Client: My target is the transcription antitermination protein NusB from a Burkholderiales bacterium: MASDKSDRAAGGGKTSRRRSREFAAQGIYQWLLSAETPDRILAHLAEREDFARADAEHCSALIRGAIREVEALRTALAPHLDRPINALSPVEHAILLLATFELTRHLEIPRRVVINEAIEIAKRFGGADGYKYVNGVLDRLAKIARAAEQ

My starting design is a 73-residue minibinder: QKLSPEEVLRKILDFYFKNHPVFPGGDLANKVAKIITKAYKALRSGDEKEFEKLLKELQKIYESEEFKEIVKV

A model of the two together, with the target as the first chain:
């Protein structure tokens, strides 16, 4: 039996949450370039081959939340960048917005988990060293946003 | 059946994200992002000539058969 875990695991495990974050980064990236509504972006993502592996409701919540809060997220993020925010690549910008949203709005998720998941997205979809920049920015942000957390 | 301009842009976004993971942004990545953003603006304003010009600019950057098929007619 070649597909036992994949047939069931889409039901909300850690793997489907990791997939939803990967698609959320893509959705925010698409928003940055297209300015299409979240509904249209989510419909487009749902057409992708492997979207069924993601937790669709979790992905939707991340995309809609980050876009809704984008100016506050950019304000929180900007002091920790080495360049103007509009000089970030769209993929880099999207990953940082997603992680900043989780760091500031989802305190129930440990900061280590948020940062690690952002780094994994950067490794998968970034250049060879791009994850190092993401890590440095988020470490600095988390010291302020999660000051009571070790 | 011929793809709508909107469908072409969606496929370009997928192609770019999938095939050219650029991170952090280099000159090429920023150039491509600019062209895509302008193409969306041209689409919304109904400027068909500008839209086609911008797709041809992307064609000069990407020479893969997959990309040529996306932007072809």

Where does it sit?

Consultant: Every structure and outcome here is a computed prediction, with no assay behind it. The site is mostly helical. The binder's first helix lies across the target's Tyr29, Leu33, Val91 and Phe125, and runs past its Arg40, His44 and Arg48. The second helix meets the target's Pro90, Leu33, Ser34 and Glu36. Each candidate is compared with the incumbent, the best design so far.

Client: I'm worried F17Y+Y40S+R44V might wreck binding. Should I be?

Consultant: Yes, binding is predicted to worsen sharply. In the binder's first helix, Phe17 rests against the target's Gln26, Tyr29, Val91 and Phe125. In the second, Tyr40 covers the target's Ser34 and Glu36, while Arg44 hydrogen-bonds to that serine's backbone. The candidate has no reliable placement, and the three mutations cannot be judged separately.

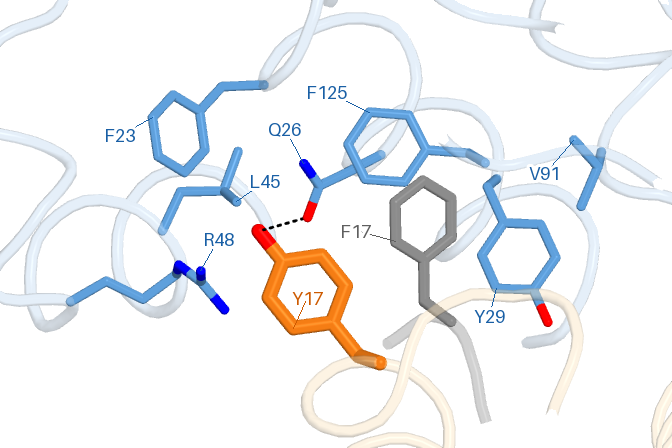
F17Y near the target's Gln26, Tyr29, Val91 and Phe125, with the old side chain gray, the new one orange and target residues blue. Here and below, any dashes link polar atoms that lie close in one sampled model; the text follows the consensus of the predictions, so the two can differ.

Client: Does P24N make the binder stick better?

Consultant: No, predicted binding stays roughly where it is. The binder's loop residue Pro24 has no lasting contact, whereas asparagine reaches the target's Val91 and hydrogen-bonds to its Phe125 backbone. Binder Arg10 also bonds to target Gln30, but binder Ala33 leaves target Pro90, so gains and losses may cancel. The starting design stays.

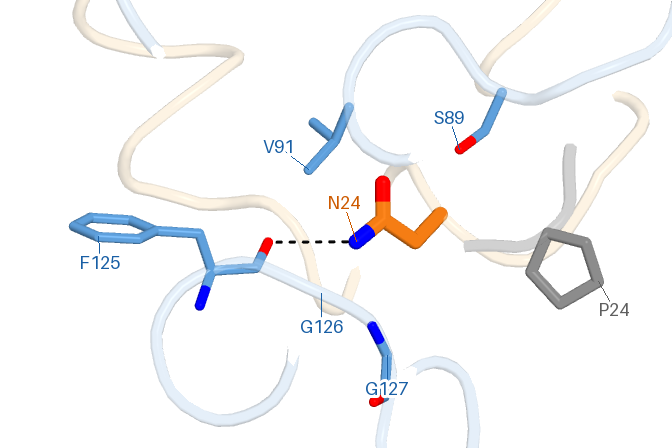
P24N beside the target's Val91, Phe125 and Gly126.

Client: Judge the R44Y candidate: does binding drop?

Consultant: Yes, it is predicted to drop steeply, with no dependable pose. The binder's long, flexible Arg44 donates a hydrogen bond to the backbone of target Ser34. A rigid tyrosine ring may be unable to fit the same way.

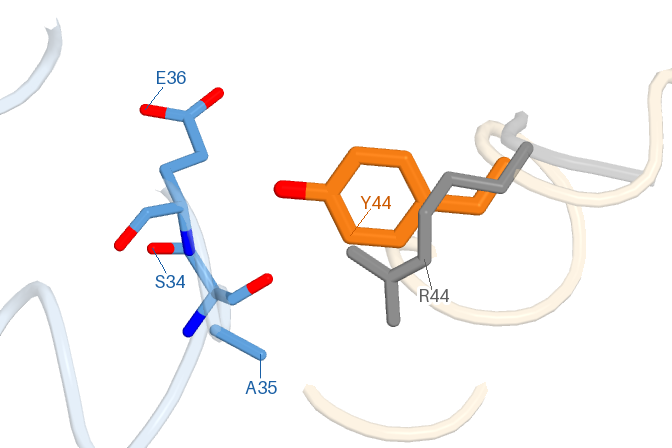
R44Y with the target's Ser34, Ala35 and Glu36.

Client: Should I worry about R44A?

Consultant: Yes, modelled binding is far worse, and the placement again becomes uncertain. Alanine has neither the reach nor a side-chain donor for the target's Ser34. Since a small residue also loses here, bulk alone is unlikely to explain the tyrosine result.

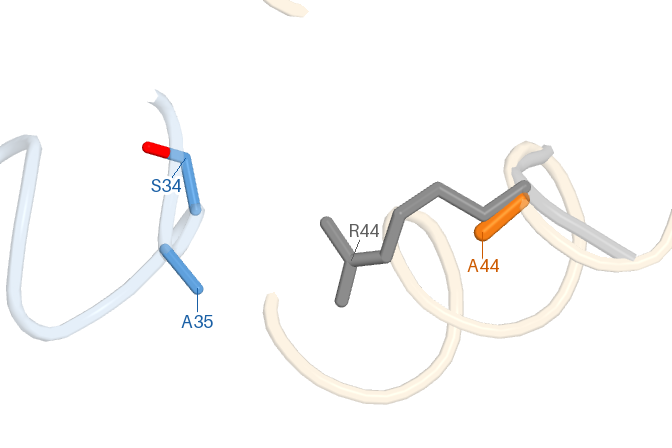
R44A with the target's Ser34 and Ala35.

Client: Does Y40M improve binding?

Consultant: No, expected binding is much weaker, and no convincing complex emerges. The binder's Tyr40 lays a broad ring against the target's Ser34 and Glu36. Methionine keeps some hydrophobic bulk, so I infer that the flat shape or the hydroxyl matters on this polar edge.

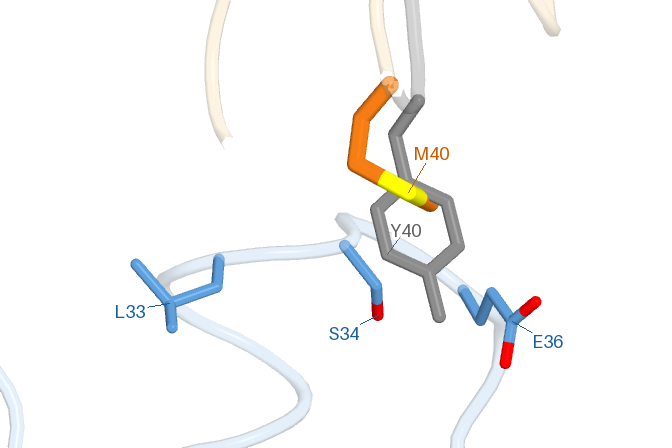
Y40M near the target's Leu33, Ser34 and Glu36.

Client: Does binding fall with L13V+Y16L+R44Q?

Consultant: No, it is predicted to hold steady, leaving the incumbent in place. In the first helix, Val13 keeps leucine's packing against target Tyr29, Gln30 and Leu33, though a backbone hydrogen bond to Tyr29 goes. Binder Leu16 only grazes the Tyr29 that tyrosine leans on, and binder Gln44 just brushes target Ser34. Arginine is therefore replaceable in this combination, perhaps because glutamine is also long and polar, or because the other mutations compensate.

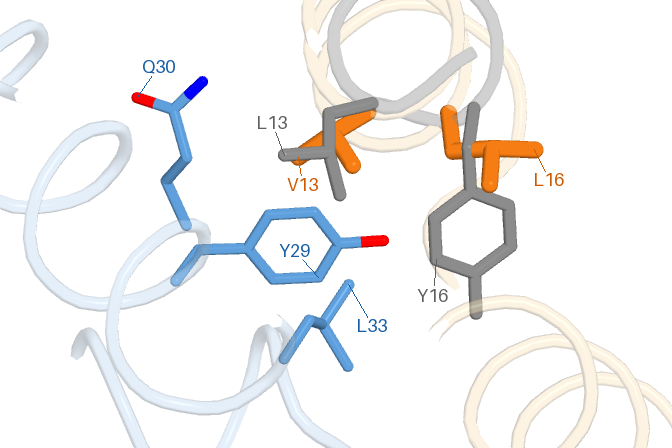
L13V+Y16L facing the target's Tyr29, Gln30 and Leu33.

Client: Might E6T damage binding?

Consultant: Yes, the prediction is much poorer, with no trustworthy pose. Glu6, early in the binder's first helix, forms a salt bridge with target Arg40, despite sitting near the target's like-charged Glu36. Threonine is short and neutral, and losing the bridge probably outweighs any relief from repulsion.

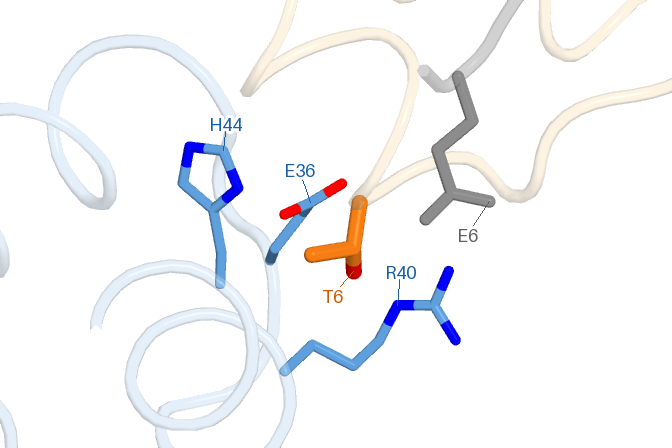
E6T near the target's Glu36, Arg40 and His44.

Client: Is E6N an improvement?

Consultant: No, predicted binding falls a long way, and the binder finds no firm placement. Asparagine can form hydrogen bonds but cannot form a salt bridge with target Arg40. Both replacements suggest that this position needs glutamate's charge, its reach, or both.

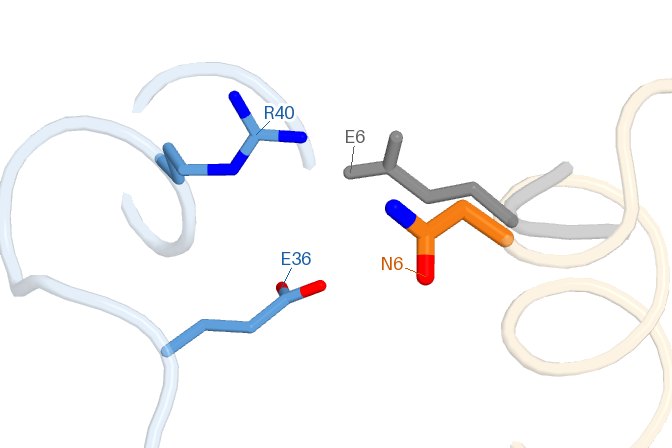
E6N with the target's Glu36 and Arg40.

Client: Judge A29E: does binding drop?

Consultant: No, predicted binding climbs, and this becomes the incumbent. Ala29, in the binder's second helix, makes no regular contact, while glutamate extends to target Val91, plausibly adding useful surface. The pose also shifts. Binder Arg10 gains a backbone hydrogen bond with target His44, and binder Asp14 settles against target Arg48. Binder Glu6 moves away from target Glu36, while binder Leu13 loses target Leu33.

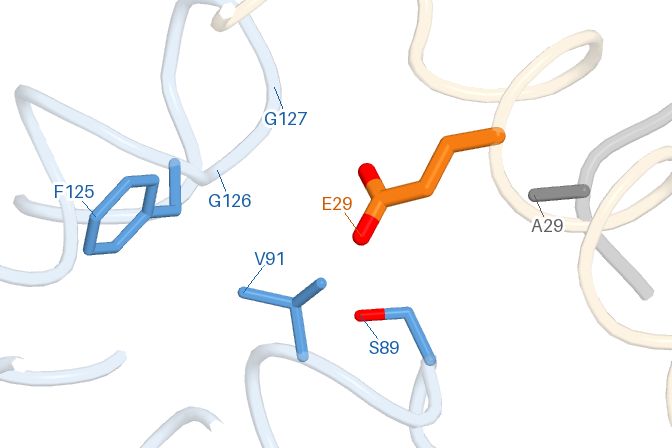
A29E beside the target's Ser89, Val91 and Phe125.

Client: Is E7S+K11S+T37H cause for worry?

Consultant: Yes, binding is expected to suffer badly, with no settled pose. In the first helix, Glu7 has no steady partner and Lys11 only skims target His44. In the second, Thr37 lightly meets target Leu33. Histidine might crowd that spot, or the serines might destabilize their helix, but such faint contacts do not explain the loss.

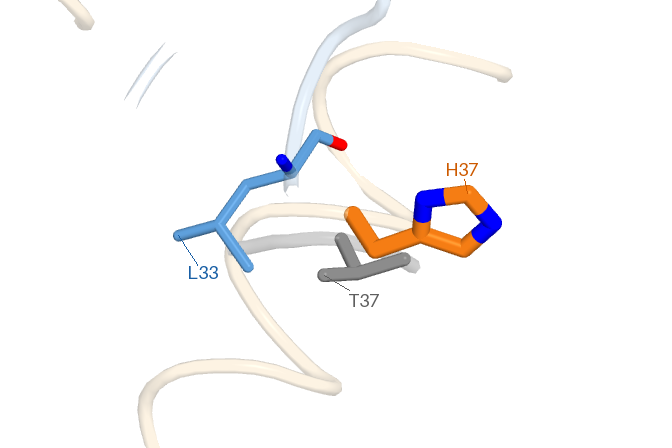
T37H next to the target's Leu33.

Client: Does F23Y+N30I+R44A tighten binding?

Consultant: No, computed binding is far weaker and the pose is unresolved. The binder's loop Phe23 has no persistent contact, its second-helix Asn30 lies against target Ser89, and its Arg44 bonds to the backbone of target Ser34. R44A is damaging alone in the starting design, so it could suffice here, leaving the other two unjudged.

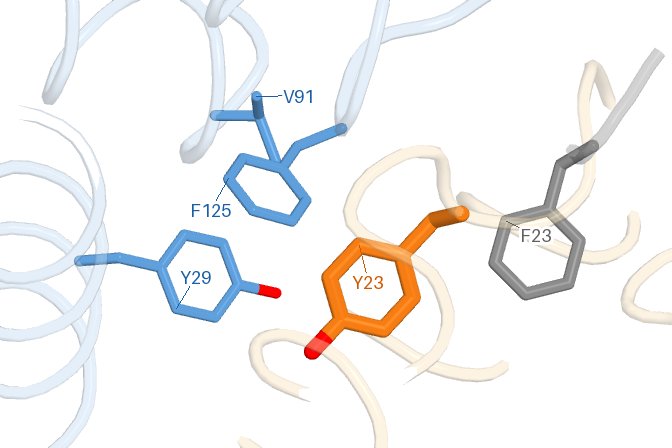
F23Y near the target's Tyr29, Val91 and Phe125.

Client: Does binding decline with R10G?

Consultant: Yes, a large decline is predicted, without a credible pose. The binder's Arg10 sits near the target's like-charged Arg40, but it forms a salt bridge with target Glu36 and both packs and hydrogen-bonds with target His44. Glycine removes the side chain and probably loosens the first helix too.

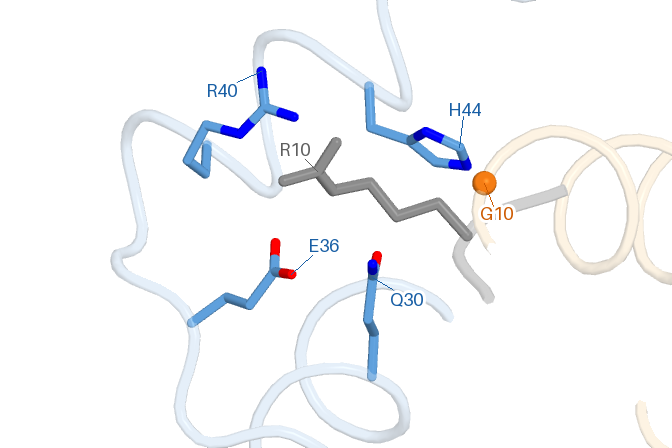
R10G among the target's Gln30, Glu36, Arg40 and His44.

Client: I'm worried Y16T might wreck binding. Should I be?

Consultant: No, it is predicted to enhance binding, so it joins A29E in the incumbent. The binder's Tyr16 now only grazes target Val91 and Phe125, whereas threonine hydrogen-bonds to target Tyr29. The smaller residue may let the helix reseat, and the pose does move. Binder Glu6 regains its bridge to target Arg40, close to Glu36 again, and binder Arg10 gains a hydrogen bond to target His44 while losing its Glu36 bridge. Binder Leu13 and Asn30 let go of target Tyr29 and Ser89, respectively.

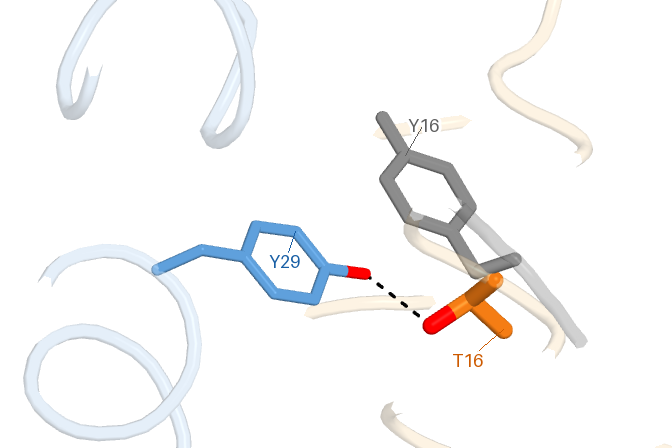
Y16T beside the target's Tyr29.

Client: Does L13F make it stick better?

Consultant: No, predicted binding is much worse. The binder's Leu13 nestles against target Gln30 and Leu33. Phenylalanine keeps both and adds target Tyr29, but binder Thr16 loses its hydrogen bond to that tyrosine. With valine tolerated in an earlier combination, I suspect the ring is too bulky here.

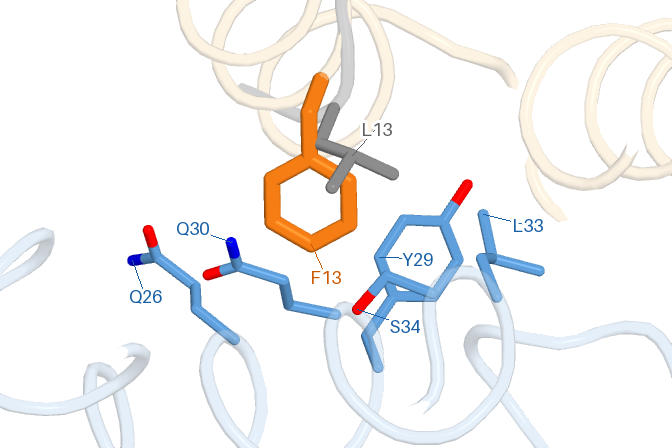
L13F among the target's Tyr29, Gln30 and Leu33.

Client: Judge E29P+Y40Q+R44G: does binding drop?

Consultant: Yes, the modelled drop is severe, and no clear pose remains. In the incumbent, binder Glu29 packs against target Ser89 and Pro90, hydrogen-bonding to Ser89 and the Val91 backbone. The candidate gives up that side chain along with both binder residues that hold target Ser34. Proline and glycine can also disrupt the second helix, so no single cause stands out.

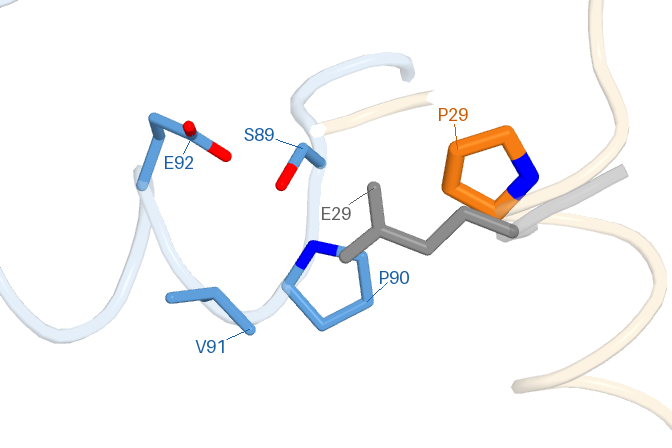
E29P near the target's Ser89, Pro90 and Val91.

Client: Should I be concerned about K18D+F23Y+I36Y?

Consultant: Yes, binding is predicted to be far poorer. In the first helix, Asp18 turns lysine's repulsion with target Arg48 into a salt bridge. The binder's loop Tyr23 scarcely reaches target Ala128, and its second-helix Tyr36 meets target Leu33, as isoleucine does. Binder Leu13 regains target Tyr29, but binder Glu6 loses its bridge to target Arg40. That loss may matter, though I cannot assign it to one mutation.

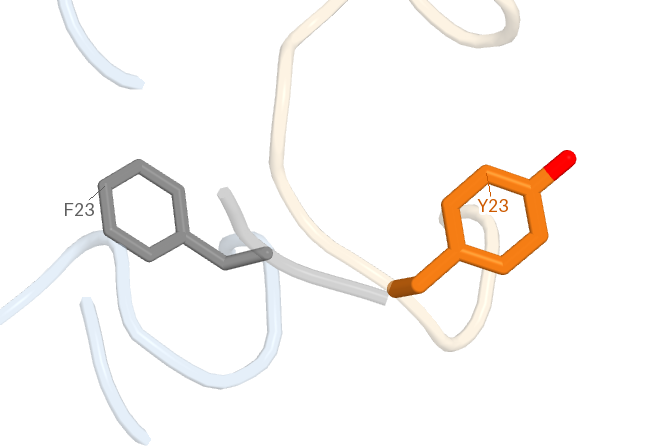
F23Y, with no target residue close enough to be drawn.

Client: Does D14F+K18W+T37W strengthen binding?

Consultant: No, expected binding is much weaker, with no reliable arrangement. Binder Asp14 hydrogen-bonds to target Gln26 and pairs with target Arg48, which binder Lys18 also sits near. Binder Thr37 bonds to the backbone of target Leu33. Three large aromatics probably sacrifice those polar links and crowd the interface, but their shares are unknown.

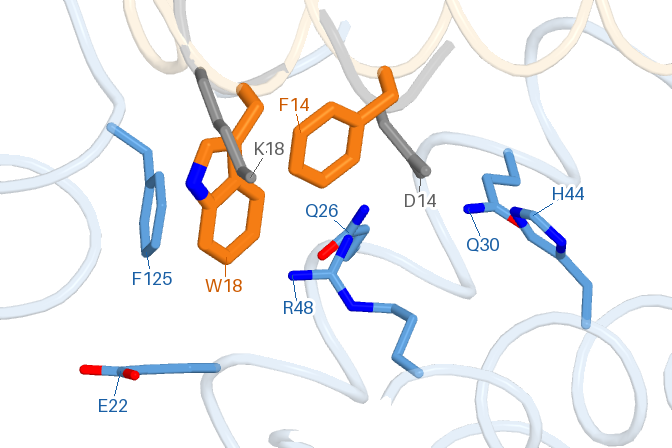
D14F+K18W near the target's Gln26, His44, Arg48 and Phe125.

Client: Does binding drop with F23L?

Consultant: No, it holds about level in the prediction, and the incumbent stays. Neither side chain at this loop position keeps a target contact, which may explain the tolerance. Elsewhere, binder Lys18 meets target Phe125 and binder His20 bonds to the target's Gly127 backbone, while binder Glu29 loses its bond to the target's Val91 backbone.

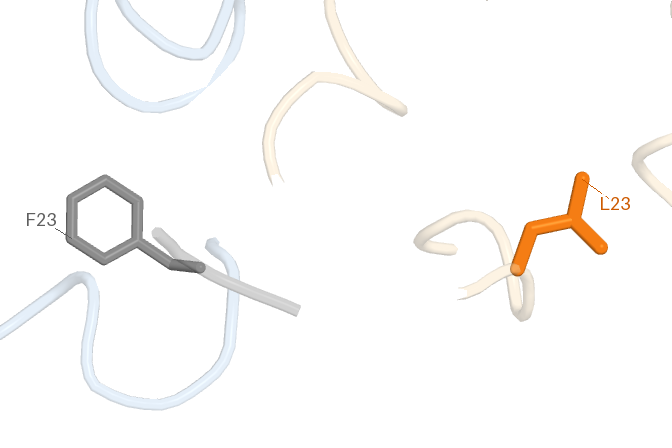
F23L, with no target residue near enough to appear.

Client: Might H20I+N30V+V32L hurt binding?

Consultant: No, predicted binding improves, making this the incumbent. In the first helix, Ile20 keeps histidine's packing on target Val91 and Gly126 and adds Tyr29, plausibly suiting that nonpolar patch. In the second, Val30 trades asparagine's bond to the backbone of target Ala87 for glancing contacts, and position 32 stays off the target. Binder Arg10 pairs with target Glu47 and binder Pro21 meets target Phe125. The binder's Asp14 loses its salt bridge and its Thr16 loses its hydrogen bond, so neither link seems essential. Credit belongs to the three mutations together.

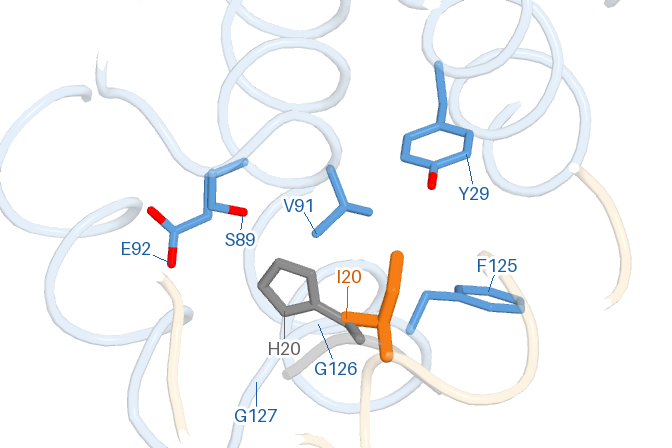
H20I among the target's Tyr29, Val91, Phe125 and Gly126.

Client: Which design is best overall?

Consultant: The one carrying Y16T+H20I+A29E+N30V+V32L, which has a confidently modelled interface and is predicted to bind far better than the start: QKLSPEEVLRKILDFTFKNIPVFPGGDLEVKLAKIITKAYKALRSGDEKEFEKLLKELQKIYESEEFKEIVKV

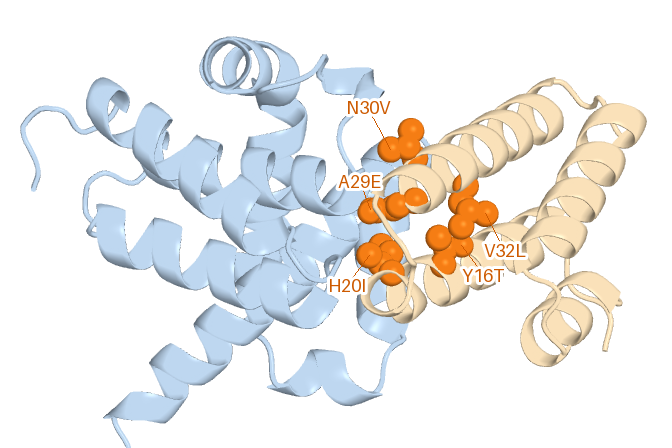
The final complex, with the target pale blue, the binder pale orange and side chains that differ from the start as orange spheres.

Client: What does this target want from a binder?

Consultant: The predictions favor a nonpolar center with polar anchors around it. The binder's Phe17, Ile20 and Pro21 cover the target's patch around Tyr29, Val91 and Phe125, while binder Leu13, Ala33 and Ile36 surround target Leu33. Several of these are supported by contacts alone. Position 13 seems to suit a modest aliphatic side chain, and position 16 does better with threonine than tyrosine.

Along the first helix, they favor Glu6 opposite target Arg40, and Arg10 against target His44 and Glu47. Along the second, they favor Glu29 reaching the target's Ser89 to Val91 stretch, Tyr40 over target Ser34 and Glu36, and a long polar residue, preferably arginine, at 44.

They argue against short neutral residues at 6, glycine at 10, phenylalanine at 13, methionine at 40, and alanine or tyrosine at 44. An added contact is no sure gain, especially when an existing anchor is lost with it.